Designing an antibody against ribonuclease VapC

An arginine on a helix of VapC, a ribonuclease from an unclassified member of the Halobacteriales, meets an aspartate and a phenylalanine side chain of the starting antibody, beside a patch of leucine and isoleucine. All structures and binding changes here are predictions from a computational model, not measurements.

Target: MKLLLDTNTLIASISEQNAAAERLLDADHDFCVALLSLMELRTVLTKKKQLEQSRVEQIIDGIAARTDVYALEREDALRAYRRQTDTLLYPIDCLLFSLADGIDAELVTFDTELQDAGAVAPGAVS

Starting antibody: VH: QVQLVQSGAEVKKPGASVKLSCKASGFFDFISDISWVRQAPGQGLEWMGEIKQFEGITNYAQKFQGRVTITADTSTSTAYMELSSLRSEDTAVYYCARIAQDLESDDDDPPSQFLGSWGQGTLVTVSS VL: DIQMTQSPSSLSASVGDKVTITCHASQGISNYLAWYQQKPGKAPKPLIYAASKLQSGVPSRFSGGGSGADYTLTISSLQPEDFATYYCQQNYNTPWTFGQGTKVEIK

Predicted complex (target, then binder):
Amino acid sequence: MKLLLDTNTLIASISEQNAAAERLLDADHDFCVALLSLMELRTVLTKKKQLEQSRVEQIIDGIAARTDVYALEREDALRAYRRQTDTLLYPIDCLLFSLADGIDAELVTFDTELQDAGAVAPGAVS
Amino acid sequence: QVQLVQSGAEVKKPGASVKLSCKASGFFDFISDISWVRQAPGQGLEWMGEIKQFEGITNYAQKFQGRVTITADTSTSTAYMELSSLRSEDTAVYYCARIAQDLESDDDDPPSQFLGSWGQGTLVTVSS
Amino acid sequence: DIQMTQSPSSLSASVGDKVTITCHASQGISNYLAWYQQKPGKAPKPLIYAASKLQSGVPSRFSGGGSGADYTLTISSLQPEDFATYYCQQNYNTPWTFGQGTKVEIK
Repeated sequence: MKLLLDTNTLIASISEQNAAAERLLDADHDFCVALLSLMELRTVLTKKKQLEQSRVEQIIDGIAARTDVYALEREDALRAYRRQTDTLLYPIDCLLFSLADGIDAELVTFDTELQDAGAVAPGAVS
Repeated sequence: QVQLVQSGAEVKKPGASVKLSCKASGFFDFISDISWVRQAPGQGLEWMGEIKQFEGITNYAQKFQGRVTITADTSTSTAYMELSSLRSEDTAVYYCARIAQDLESDDDDPPSQFLGSWGQGTLVTVSS
Repeated sequence: DIQMTQSPSSLSASVGDKVTITCHASQGISNYLAWYQQKPGKAPKPLIYAASKLQSGVPSRFSGGGSGADYTLTISSLQPEDFATYYCQQNYNTPWTFGQGTKVEIK
């Protein structure tokens, strides 16, 4: 399947703290990541978790080498704005949905509000 | 999940060396932070040392200083442990384990570490 | 080096019993402690990290507690599959060190 991974799914699988996330990433899928999710991952790992900057850069490079990385385009932002008007989702979440729609991918996340809005839990991907 | 597959059992004479391998597979197999832990027959777990590959850092337990060398090859996702000057008391099962960090916690403290995925173990027998 | 001492070294208990294993560090380790389970002929597997956090897939009957230098692993209702040896390990300072282990036997 073509899957758009969010930042928390990546963190869960790196840390070996979540078997569902680990199993998902070891399965044969087309993994996609938003560029903004890689920027968020870098910020979390360096600023919040205080990992060495060079280590985090190598982790990000490894993920990028193993996934298709997408930047948001203007059309993605406009679709996100319309979705946000119709829902109570945060702006970033609407951007991820819009990107997933634009690239024909399933958004994968642990967030139950996003799952209720149409995303797939890591453990529910077959 | 990350899988660690270790090299096969070894029989060695005292004074020889042994070099064991630990190959990682999976999406994050490019992260080669590995500890080596041994267990003599009927005994507990004994930490030998670790490699943190991105920093190029190795740490060894004092008991093994001068006899143990831990290395990694990123191109093959394989870690190695070499133990020299073998003695009969080095007869043990040798495990590799991937060092995992608690990255999901929201606290500001340095991440706790633990040994997440373990290899199946390699029996090394040292006998004359 | 930080020395880790487990108590008891072995115990026998019946299915359904509450089991408590203690781990004492030679200095404070600020919750940088993990617990592992090892069954005969198998590699260890993590149960608890950061003193009290349950690893994914571990049954909720397992819990960790304590602080400073003194920590506990509790099995609230022992099951037949809990026959194993349990190890604590500190990750406060290198070298990382294990307790000597606690063997749990089921009557």

Numbering runs sequentially along each chain. Antibody residues are marked heavy or light, and unmarked residues are the target's. The arginine is R66, and its partners include heavy D29, F27 and F30. Each variant is built on the running best and compared with it.

Heavy D33 forms a salt bridge with R55, and heavy S117 hydrogen-bonds to E16. What do heavy D33T and S117T do?

Result: The modelled interface deteriorates. Heavy T117 keeps a hydrogen bond to E16 but loses the backbone one, and heavy T33 only grazes R55. Either loss could contribute.

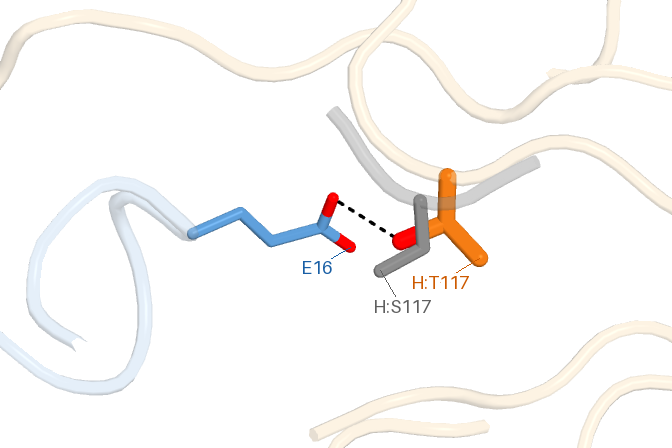
Heavy S117T beside E16, with the old side chain gray, the new one orange and target residues blue. In every panel, a dashed line is a polar contact in that particular model; the text goes by what most predictions agree on, which may be fewer bonds.

In CDR-H1, heavy F27 lies against L25, F31, R66 and T67, and heavy F28 against S13, I14, L25 and I63. How do heavy F27V and F28L fare?

Result: The calculation strongly disfavors them. Heavy V27 hardly reaches L25 and R66, while heavy L28 retains just S13 and I14. Shrinking both rings probably leaves this largely nonpolar patch poorly covered.

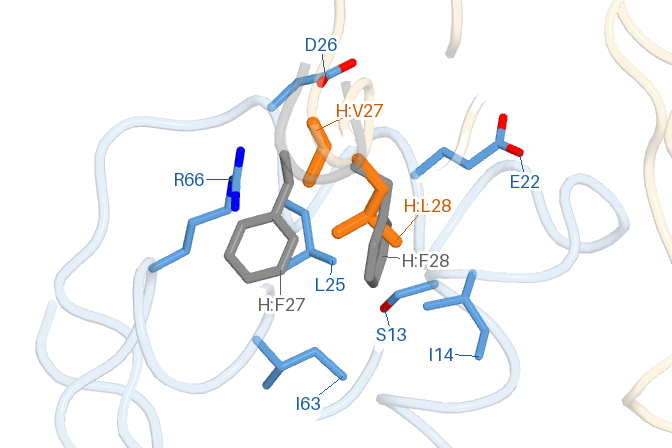
Heavy F27V and F28L near I14, L25, I63 and R66.

Heavy D33 pairs with R55, heavy F54 rests against R55 and Q58, heavy R98 pairs with E16, and light Y49 hydrogen-bonds to Q17. What follows from heavy D33A, F54Q and R98N with light Y49L?

Result: The modelled interface is about as good as before, and the start remains the running best. Both salt bridges and the Q17 bond go, but heavy N98 hydrogen-bonds to E16, and heavy Q54 keeps the old contacts and adds a backbone hydrogen bond with target S54. The lost interactions seem dispensable, or at least replaceable.

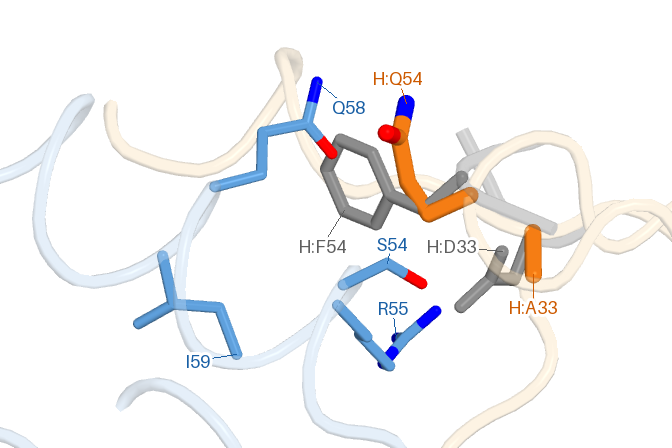
Heavy F54Q and D33A near R55 and Q58.

Heavy G26 skims D26, heavy F54 contacts R55 and Q58, heavy A100 touches E16, and heavy D106 pairs with K48. What about heavy G26K, F54W, A100P and D106N?

Result: This variant is heavily disfavored, and the model cannot place it reliably. No contacts can be read to explain why.

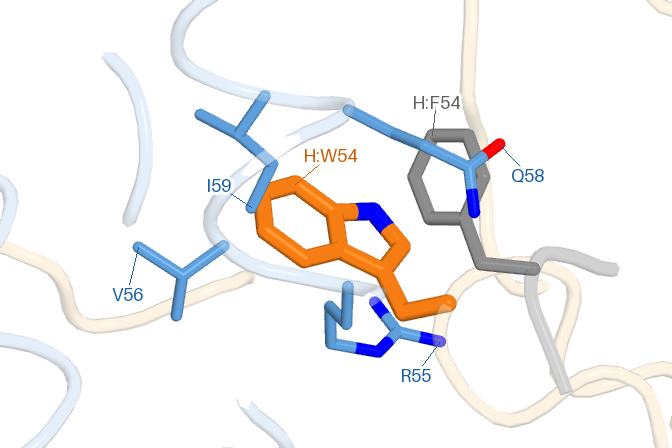
Heavy F54W near R55 and Q58, laid onto the earlier design's pose.

Heavy F28 covers S13, I14, L25 and I63, while heavy A100 in CDR-H3 meets E16. What happens with heavy F28A and A100G?

Result: The modelled interface improves greatly, and this becomes the running best. Heavy A28 touches only I14, and heavy G100 makes little contact. However, heavy F27 now reaches S13, heavy I31 reaches I14, and heavy Q101 bonds backbone to backbone with S15. Less bulk may let both loops settle closer, though neither replacement is tested alone.

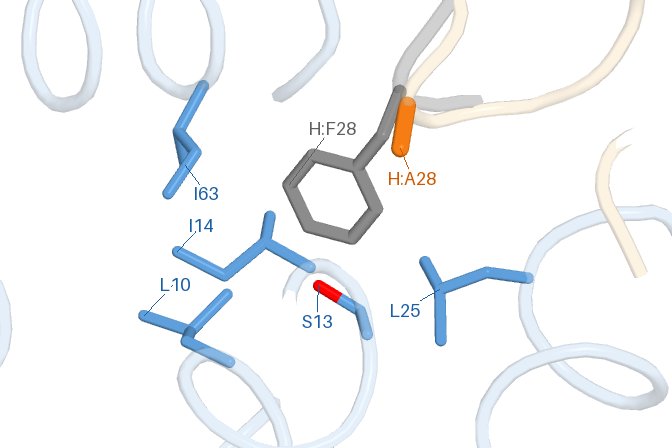
Heavy F28A near S13, I14, L25 and I63.

Heavy G26 borders D26, heavy F30 lies against I59, G62 and R66, heavy F54 against R55 and Q58, and heavy L103 among I14, S15, L45 and K49. How do heavy G26P, F30Y, F54L and L103I compare?

Result: They are strongly disfavored, and the predicted pose is too uncertain to interpret. Proline restricts the backbone and isoleucine branches close to it, so altered loop shapes are one untested explanation.

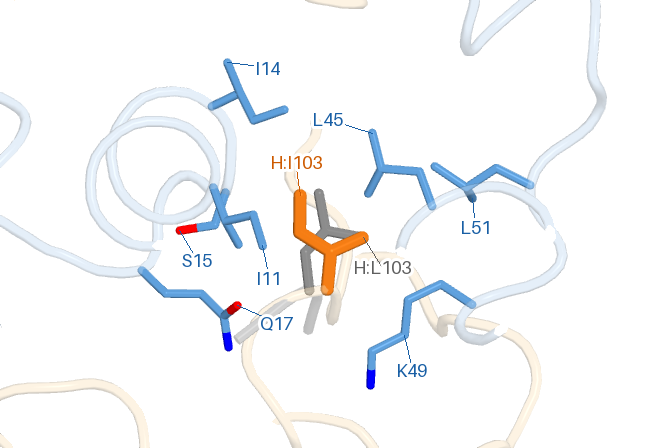
Heavy L103I near I14, S15, L45 and K49.

Heavy F54 in CDR-H2 contacts R55 and Q58, whereas heavy S112 has no lasting target contact. What is the effect of heavy F54H and S112N?

Result: The calculation disfavors the pair. Heavy H54 hydrogen-bonds with target S54 and Q58 but no longer rests against R55, and heavy N112 still makes no lasting contact. The new polar bonds may not repay the lost packing.

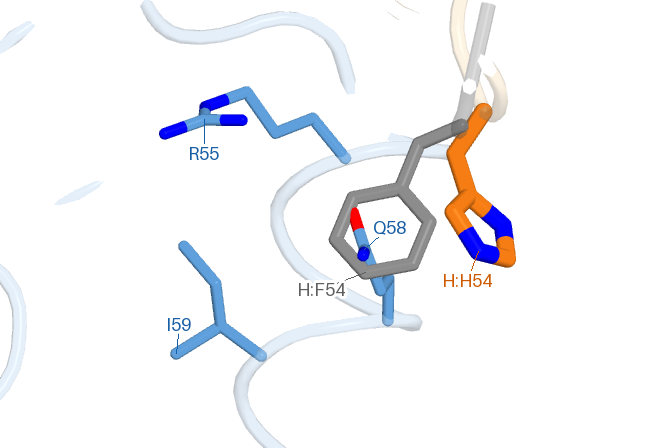
Heavy F54H near R55, Q58 and I59.

Heavy F27 now touches S13, L25, R66 and T67, and heavy P110 brushes Q50. What do heavy F27Y and P110N bring?

Result: The modelled interface deteriorates. Heavy Y27 keeps most contacts but loses T67, heavy A28 leaves I14, and heavy N110 has no steady partner. The added hydroxyl may fit the patch poorly, or removing proline may loosen CDR-H3.

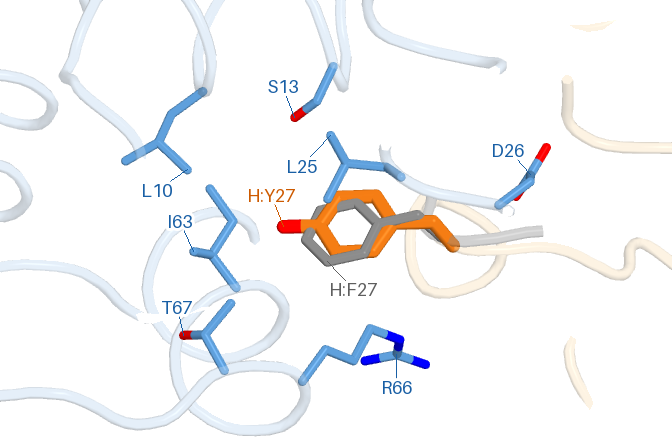
Heavy F27Y near S13, L25, R66 and T67.

With heavy D33 paired to R55 and light Y49 bonded to Q17, how do heavy D33I and light Y49K fare?

Result: A large deterioration appears in the modelled interface. Heavy I33 trades the salt bridge for packing, and light K49 preserves the Q17 contacts. Since the variant with heavy A33 held level, the missing bridge alone is an unlikely cause. Branched residues may crowd this spot, as heavy F54 loses its R55 packing with both threonine and isoleucine here.

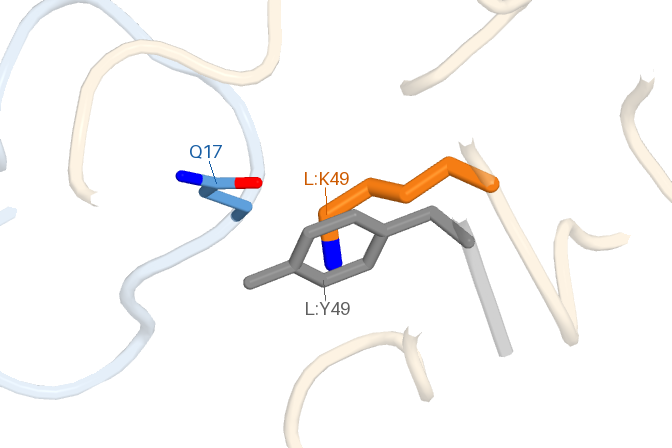
Light Y49K beside Q17.

Heavy S105 hydrogen-bonds to K49, heavy D106 pairs with K48, heavy G116 skims E16, and heavy S117 bonds to E16. What comes of heavy S105A, D106N, G116R and S117T?

Result: The combination is strongly disfavored. Heavy R116 gains a salt bridge with E22 and contacts with E16. Yet heavy A105 keeps only a backbone bond, heavy N106 loses K48, and heavy T117 loses E16. These losses around CDR-H3 plausibly outweigh the new charge pair.

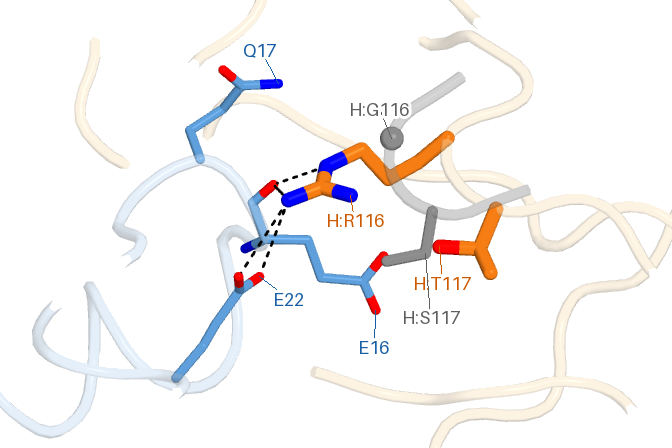
Heavy G116R and S117T near E16, Q17 and E22.

Heavy G26 lies at the edge of D26, and heavy F30 covers I59, G62 and R66. What do heavy G26Y and F30L change?

Result: The modelled interface deteriorates sharply. Heavy Y26 finds little to touch, heavy L30 shifts from I59 toward I14 and I63, and heavy Q1 loses E22. Bulk in place of glycine may displace the nearby chain end, though the lost ring could also matter.

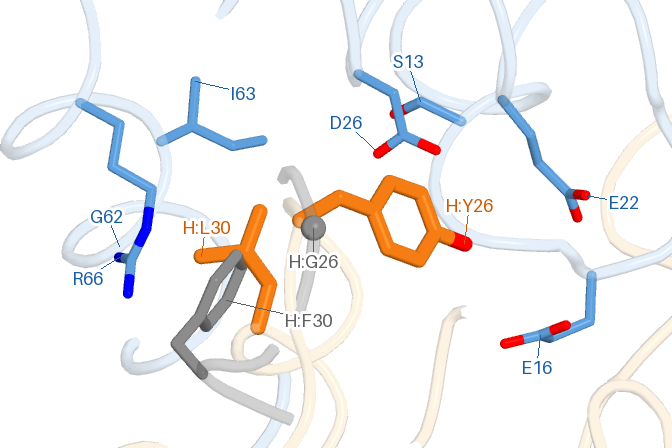
Heavy F30L and G26Y near E22, D26, I63 and R66.

Heavy S32 has no steady contact, heavy G100 grazes S15 and E16, heavy D109 grazes Q50, and heavy F114 rests against E16 and Q17. What about heavy S32L, G100Q, D109G and F114Y?

Result: The calculation favors this variant, which becomes the running best. Heavy G109 bonds backbone to backbone with K48, and heavy V2 reaches E16, while the other new side chains contact the target faintly or not at all. Glycine's flexibility may permit the K48 bond, but its share of the gain is unknown.

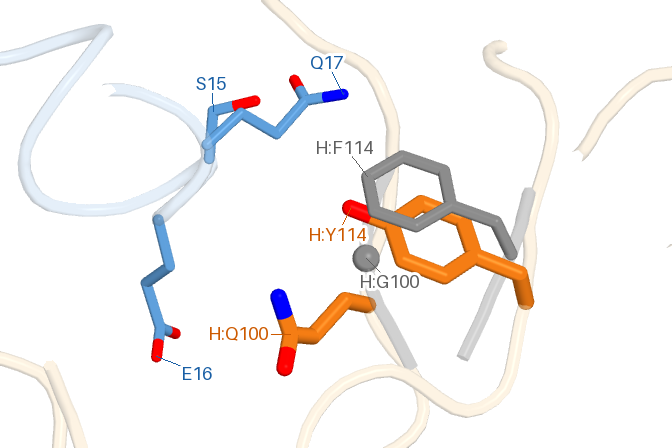
Heavy F114Y and G100Q near S15, E16 and Q17.

Heavy F54 meets R55 and Q58, heavy L103 sits against I14, S15 and L45, heavy S105 bonds to K49, and heavy Y114 brushes S15 and Q17. How do heavy F54S, L103Y, S105P and Y114F do?

Result: The modelled interface deteriorates markedly. Heavy S54 makes new hydrogen bonds, heavy Y103 extends to L51 and I59, and heavy F114 rests against Q17. Heavy P105 touches I11 but loses the K49 bond, and heavy Q101 loses S15. The larger ring and the proline may distort CDR-H3 despite the added contacts.

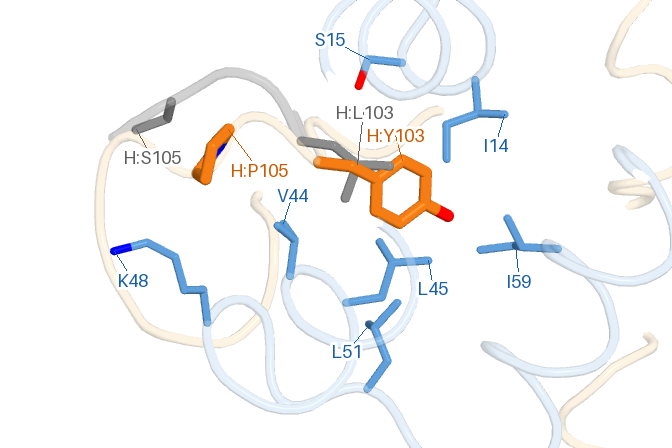
Heavy L103Y and S105P near I14, L45, L51 and I59.

Heavy F30 covers I59, G62, I63 and R66, heavy I31 touches I14, heavy F54 meets R55 and Q58, and heavy S105 bonds to K49. What follows from heavy F30Y, I31L, F54Q and S105Q?

Result: They are heavily disfavored by the calculation. Heavy Y30 and L31 both gain Q58, the former losing I63, and heavy Q105 keeps its backbone bond. Heavy Q54 and E55 both lose R55. Heavy F54Q appeared earlier in a level variant, so the other replacements or their combination seem likelier causes.

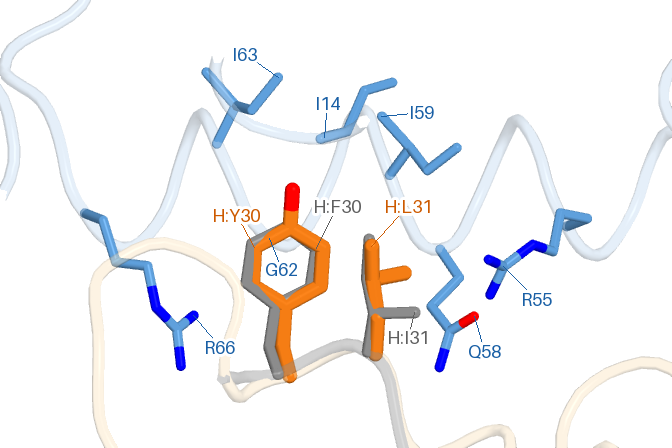
Heavy F30Y and I31L near I14, Q58, I59 and I63.

The best design overall carries heavy F28A, S32L, A100Q (by way of glycine), D109G and F114Y. Its interface is confidently predicted and strongly favored over the start.

Final antibody: VH: QVQLVQSGAEVKKPGASVKLSCKASGFADFILDISWVRQAPGQGLEWMGEIKQFEGITNYAQKFQGRVTITADTSTSTAYMELSSLRSEDTAVYYCARIQQDLESDDDGPPSQYLGSWGQGTLVTVSS VL: DIQMTQSPSSLSASVGDKVTITCHASQGISNYLAWYQQKPGKAPKPLIYAASKLQSGVPSRFSGGGSGADYTLTISSLQPEDFATYYCQQNYNTPWTFGQGTKVEIK

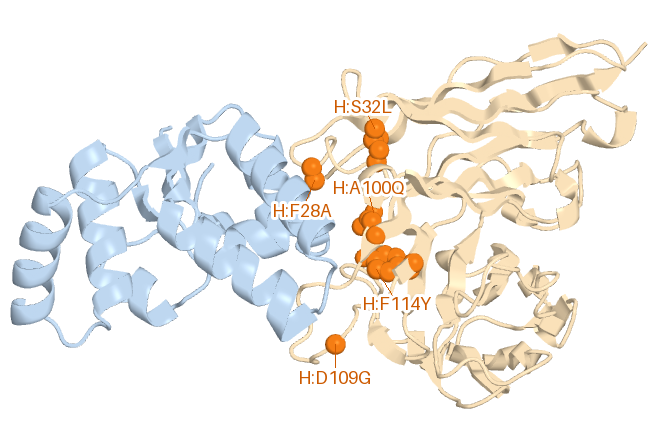
The final complex, with the target pale blue, the antibody pale orange and side chains that differ from the start as orange spheres.

For this target, the predictions favor phenylalanine at heavy 27 and 30, against the surface around L25, I59, I63 and R66, with a small residue at heavy 28. They favor leucine at heavy 103 against I14 and L45, and a CDR-H3 able to make backbone hydrogen bonds with S15, K48 and K49, with glycine at heavy 109. Heavy D29 keeps its pairing with R66 but is never varied, while the salt bridges from heavy D33 and R98 appear negotiable.

The predictions argue against replacing heavy G26, adding hydroxyls to the heavy 27 and 30 rings, branching at heavy 33 or 117, and putting proline at heavy 100 or 105. Because every variant combines replacements, these preferences are inferences about patterns and do not establish any single residue's effect.